Designing an antibody Fv against a LysM domain-containing protein from Ophiocordyceps australis

Target sequence: MRVISFLLGVAALGSAAPSAPKPLATLYTVRNYDGDAFPMYESGKCVDLPTLFSHNIESINLAKGVKCRLYYVPKCVPVDYYNEFTKNETFIDNPVWEAARCYSS

Starting heavy and light variable domains, each numbered sequentially: VH: EVKLVESGGGLVQPGGSRKLSCAASGFTVSSYIMAWVRQAPGKGPEWVAFIFPNAKNIYYADTVTGRFTISRENAKNTLYLEMSSLRSEDTAMYYCARSDTKPNKSSIFAYWGQGTSVTVSS VL: DVVMTQTPLSLPVSLGDQASISCRSSQSLVDDEGETYLHWYLQKPGQSPKLLIYKASNRYSGVPDRFSGSGSGTDFTLKISRVEAEDLGVYFCSQSYRFPGTFGGGTKLEIK

All structures and outcomes below were computed, and none was confirmed by experiment.

Step 1. Light Tyr37Lys replaced a CDR-L1 ring that rested against target Val77. In the model, this appeared to leave the binder worse at binding, and the starting design remained the reference. No reliable pose emerged. A flexible, charged lysine was probably a poor substitute for an aromatic face beside valine.

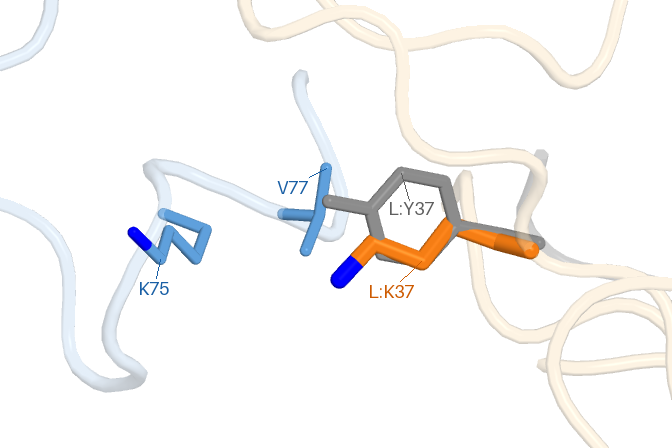
Light Tyr37Lys is overlaid on the earlier pose near target Lys75 and Val77, with the old side chain gray, the new one orange and target residues blue. These views use one predicted model apiece and draw its polar contacts as dashes; some don't hold up in repeat predictions, and the text doesn't count them.

Step 2. Heavy Ser107Ala altered a CDR-H3 residue that grazed target Val73, and light Pro100Leu a CDR-L3 residue with no lasting target contact. When both were introduced, the predicted complex was about as tight as before, and the reference stood. Neither new side chain engaged the target consistently, so their added hydrophobicity presumably went unused.

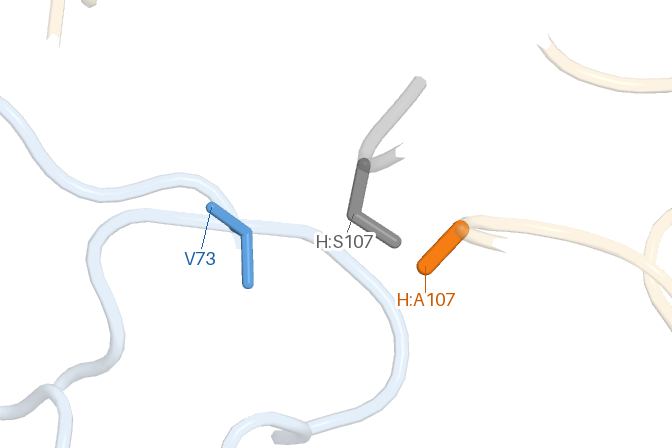
Heavy Ser107Ala is shown with target Val73.

Step 3. Heavy Pro103Lys and Ser106Phe, both in CDR-H3, accompanied light Phe99Met. Pro103 had no stable contact, Ser106 brushed target Val73 and Pro74, and Phe99 lay against target Pro78 and Tyr81, with a backbone hydrogen bond to Asp80. In silico, the combination raised affinity, and it became the reference. Met99 preserved the old contacts, Lys103 made no stable ones, and Phe106 packed against target Val73 and Pro78. In CDR-H2, heavy Phe52 reached target Tyr81, and heavy Lys56 and Asn57 hydrogen-bonded to target Asn94 and Tyr81 respectively, although Asn57 left Val96. Covering nonpolar surface with the new ring plausibly helped, but no replacement was tested alone.

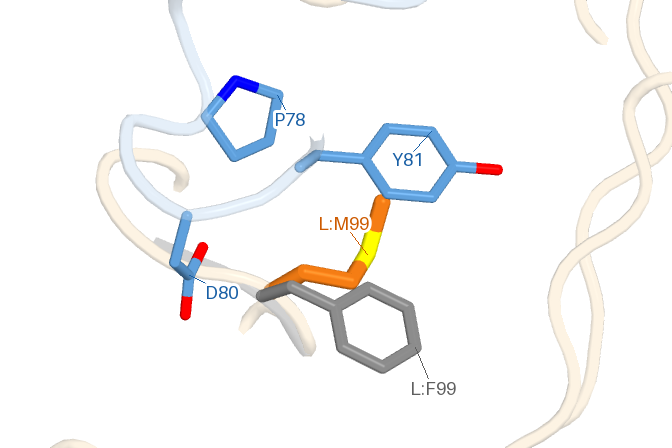
Light Phe99Met is shown with target Pro78, Asp80 and Tyr81.

Step 4. Heavy Ser31Lys, in CDR-H1, and heavy Ser107Gly replaced serines that had no persistent target contact. The pair appeared to improve modelled binding and was carried forward in the new reference. Neither new residue engaged the target, while the hydrogen bonds just gained were lost, along with packing between heavy Tyr59 and target Tyr81. The contacts did not explain the gain.

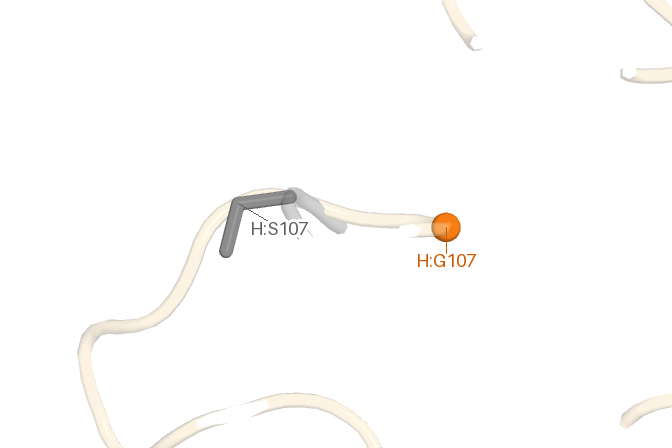
Heavy Ser107Gly is shown with the old binder overlaid on the new pose and no target residue close enough to draw.

Step 5. Heavy Phe52Leu removed a ring lying against target Val73 and Tyr81, while light Arg98Tyr replaced a CDR-L3 residue packed against target Val79 and Asp80. With both introduced, the predicted complex was far weaker, and the reference was kept. The model found no dependable pose. Either the lost aromatic surface or the lost positive charge beside Asp80 could have been responsible.

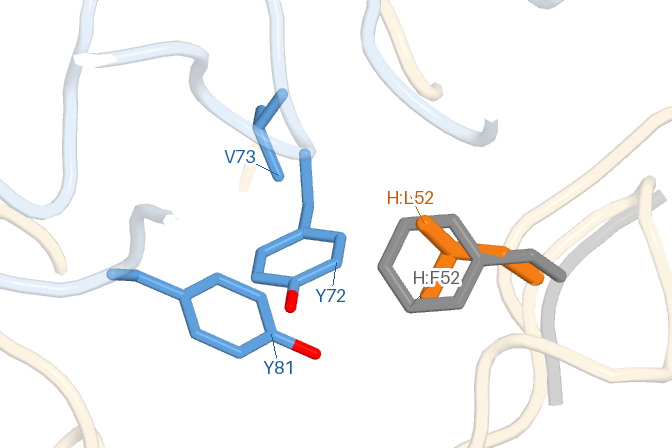
Heavy Phe52Leu is overlaid on the earlier pose with target Tyr72, Val73 and Tyr81.

Step 6. Light Ser96Asp changed a CDR-L3 residue that only skimmed target Val77 and Pro78. In silico, affinity fell, so the replacement was dropped. Aspartate made the same marginal contacts, and heavy Asn57 regained its hydrogen bond to target Tyr81. Placing a carboxylate in nonpolar surroundings may have cost hydration without supplying a partner.

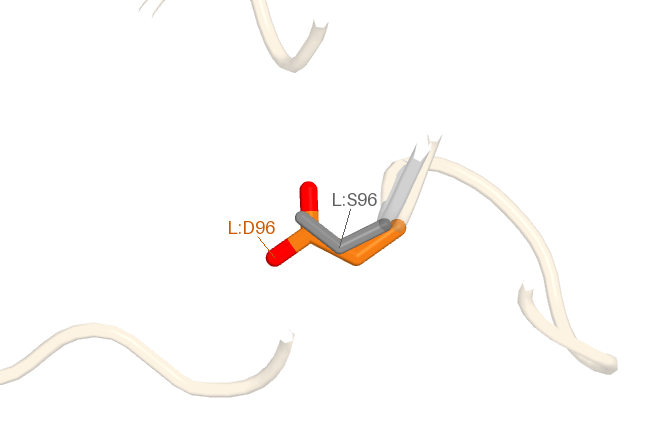
Light Ser96Asp is shown with no target residue close enough to draw.

Step 7. Heavy Lys105Leu and Phe106Ser were combined with light Asp32Glu. Lys105 had no regular contact, Phe106 covered target Val73 and Pro78, and Asp32, in CDR-L1, grazed target Gly44. The model made this variant much worse at binding, and the reference stayed. Leu105 remained unengaged, and Ser106 merely brushed target Val73 and Pro74. Glu32 formed a salt bridge with target Arg101, and heavy Asn57 and Tyr59 recovered contact with target Tyr81. These gains apparently could not offset the other changes, of which losing the ring seemed the most costly.

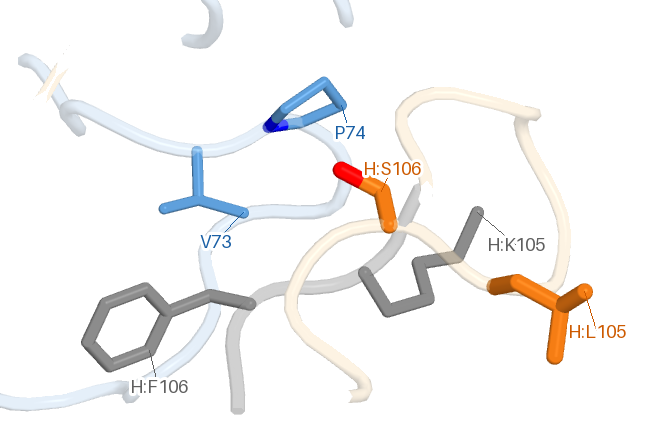
Heavy Phe106Ser and Lys105Leu are shown near target Val73 and Pro74, with the old binder overlaid on the new pose.

Step 8. Heavy Phe106Met replaced the same ring over target Val73 and Pro78. Light Tyr97Lys replaced a CDR-L3 residue that packed against target Val77 and Val79 and shared a backbone-to-backbone hydrogen bond with Val79. Together they gave a far weaker predicted complex and were discarded. No trustworthy pose was obtained. Both exchanged a rigid ring for a flexible chain, so either might have loosened the fit.

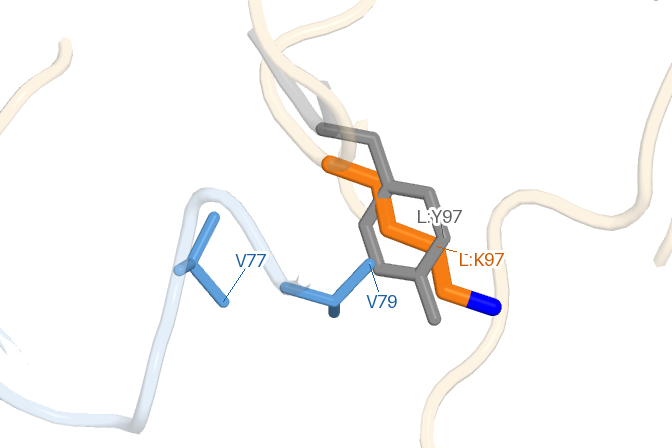
Light Tyr97Lys is shown with target Val77 and Val79.

Step 9. Light Tyr97Lys was then made alone, again removing the ring beside target Val77 and Val79. Computed affinity dropped sharply, and the reference was unchanged. Lysine retained the backbone hydrogen bond and the packing on Val79 but lost Val77. This suggested that the tyrosine's broad, uncharged surface mattered beyond the backbone bond. The replacement could have accounted for the previous result by itself, leaving methionine at heavy 106 unresolved.

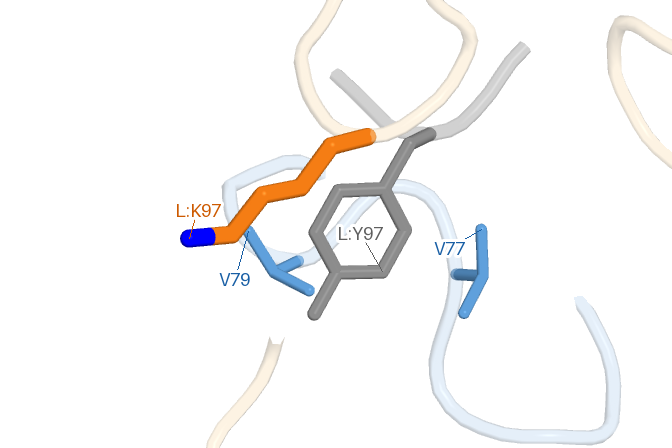
The single replacement light Tyr97Lys is shown with target Val77 and Val79.

Step 10. Heavy Pro53Met, in CDR-H2, and heavy Gly107Ser changed residues without lasting target contacts. In the model, the pair appeared to impair binding, and it was not retained. Met53 stayed unengaged, Ser107 grazed target Val77, and heavy Asn57 and Tyr59 regained contact with target Tyr81. Nothing there explained the decline, though removing proline or glycine can change a loop's preferred shape.

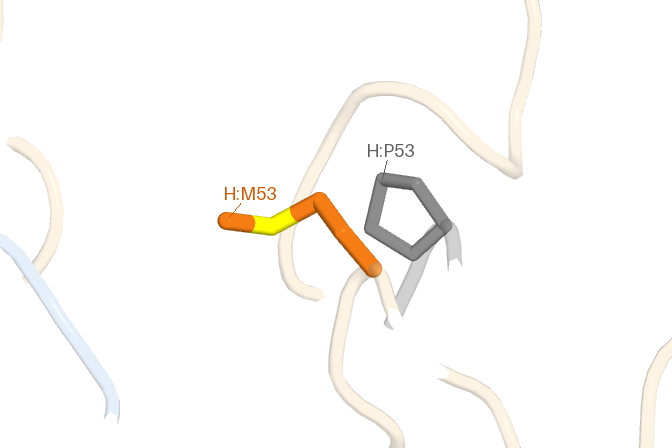
Heavy Pro53Met is shown with no target residue close enough to draw.

Step 11. Heavy Asn57His replaced a CDR-H2 amide resting on target Tyr72. When it was introduced, the predicted complex was tighter, and this variant became the reference. His57 packed against target Tyr72, Tyr81 and Val96 and hydrogen-bonded to Tyr81, which heavy Phe106 now also reached. Asparagine had made that hydrogen bond in poorer variants, so the likely advantage was a compact ring that could pack broadly as well as bond.

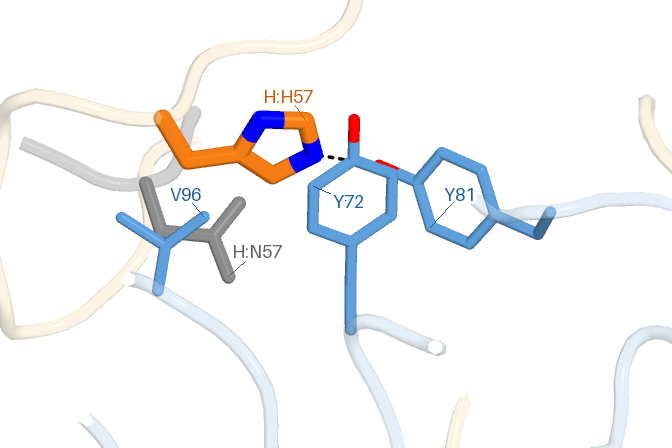
Heavy Asn57His is shown with target Tyr72, Tyr81 and Val96.

Step 12. Heavy Phe52Tyr added a hydroxyl to the ring contacting target Tyr72, Val73 and Tyr81, and heavy Lys56Asn shortened a side chain lying against target Asn94. In silico, affinity fell steeply, and the reference was kept. Tyr52 held only Tyr72, Asn56 barely reached target Asn94 and Val96, and heavy Phe106 lost Tyr81. The hydroxyl may have crowded a snug site, although the shortened residue could also have contributed.

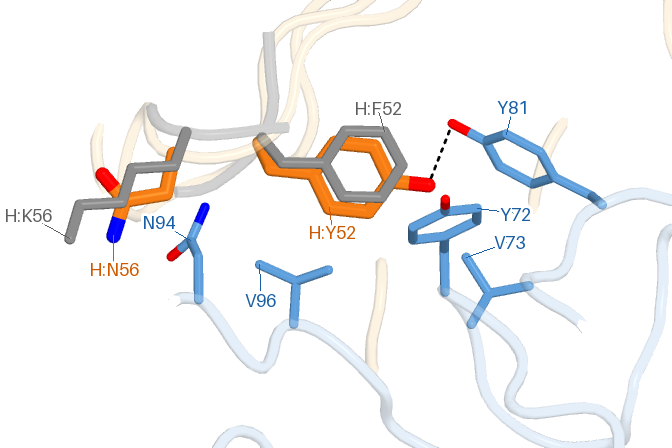
Heavy Phe52Tyr and Lys56Asn are shown with target Tyr72, Val73, Tyr81, Asn94 and Val96.

Step 13. Heavy Asn54Lys changed a CDR-H2 residue loosely touching target His55, Asn94, Pro95 and Val96, while heavy Phe106Lys replaced the ring on target Val73, Pro78 and Tyr81. The pair appeared to worsen modelled binding and was set aside. Lys54 had no stable contact. Lys106 turned to target Pro74 and formed a salt bridge with Glu98, and heavy Lys103 reached target Pro74 and Lys75. However, heavy Phe52 lost target Val73 and Tyr81, and heavy His57 lost Val96. The new contacts seemingly failed to repay the disrupted nonpolar packing.

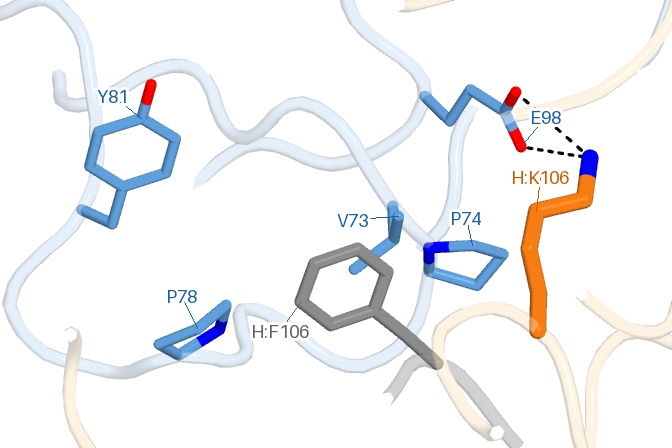
Heavy Phe106Lys is shown with target Val73, Pro74, Pro78, Tyr81 and Glu98.

Step 14. Heavy His57Tyr and Thr101Asp were combined with light Arg98Asn. His57 had contacted target Tyr72, Tyr81 and Val96, Thr101 in CDR-H3 had brushed target Val73 and Pro74, and Arg98 had lain against target Val79 and Asp80. The predicted complex was much weaker, and the reference remained. Tyr57 left both target tyrosines, packing on target His55 and Val96 and hydrogen-bonding to the Val96 backbone. Asp101 made no lasting contact, Asn98 hydrogen-bonded to target Asp80 but lost Val79, and heavy Phe106 lost target Tyr81. The larger ring may have fitted poorly, but its effect could not be separated from the others.

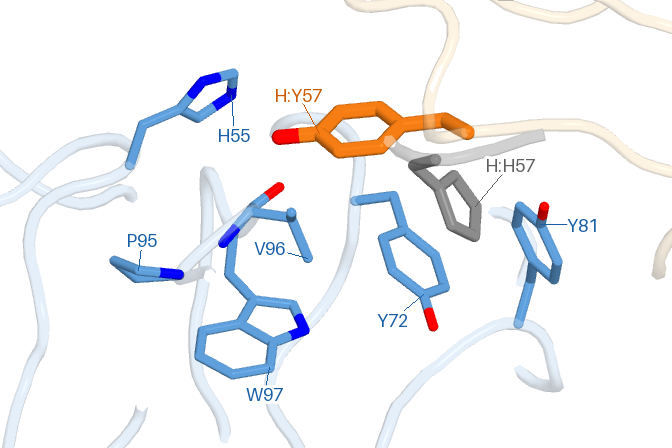
Heavy His57Tyr is shown with target residues including His55, Tyr72, Tyr81 and Val96.

Step 15. Light Ser96Gly removed a side chain skimming target Val77 and Pro78, and light Tyr97His reduced the ring on target Val77 and Val79. Computed affinity was far lower, and neither was adopted. Gly96 kept the marginal contacts, while His97, like lysine earlier, held Val79 and its backbone bond but lost Val77. Light Glu33 gained a hydrogen bond to the target Cys46 backbone, but heavy Asn104 lost target Lys75 and heavy Phe106 lost target Val73 and Tyr81. Histidine was probably too small or polar here, though glycine may also have loosened the loop.

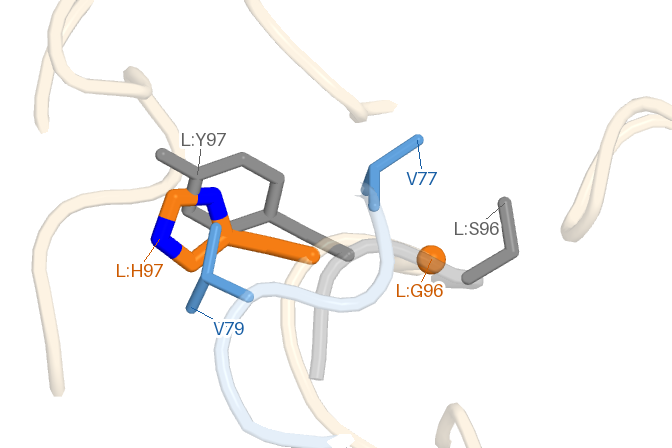
Light Tyr97His and Ser96Gly are shown with target Val77 and Val79.

The best design was the reference from step 11, carrying heavy Ser31Lys, Asn57His, Pro103Lys, Ser106Phe and Ser107Gly with light Phe99Met. It was predicted to bind far better than the start, with a confidently modelled interface.

Final sequence: VH: EVKLVESGGGLVQPGGSRKLSCAASGFTVSKYIMAWVRQAPGKGPEWVAFIFPNAKHIYYADTVTGRFTISRENAKNTLYLEMSSLRSEDTAMYYCARSDTKKNKFGIFAYWGQGTSVTVSS VL: DVVMTQTPLSLPVSLGDQASISCRSSQSLVDDEGETYLHWYLQKPGQSPKLLIYKASNRYSGVPDRFSGSGSGTDFTLKISRVEAEDLGVYFCSQSYRMPGTFGGGTKLEIK

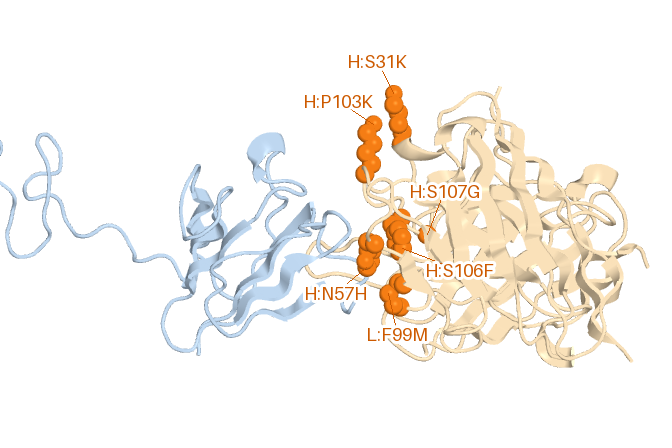
The final complex is shown with the target pale blue, the binder pale orange and side chains differing from the start as orange spheres.

Overall, the predictions favored close, largely aromatic packing on the target loop from Tyr72 to Tyr81. On the heavy chain, this meant phenylalanines at 52 and 106 over target Val73 and Tyr81, and histidine at 57, whose compact polar ring both packed and hydrogen-bonded. On the light chain, it meant tyrosines at 37 and 97 against target Val77, a long side chain such as arginine at 98 beside target Val79 and Asp80, and a hydrophobic residue at 99, with backbone bonds from 97 and 99 anchoring CDR-L3. Heavy Lys56 and Asn104 added packing on target Asn94 and Lys75, and light Asp32 paired with target Arg101.

The clearest things to avoid, as single replacements showed, were lysine at light 37 or 97 and aspartate at light 96. Combined replacements also cautioned against altering heavy Phe52 or light Arg98, enlarging heavy His57, or making heavy 106 small or charged. Variants that gained a salt bridge while giving up aromatic packing were still predicted to bind less well.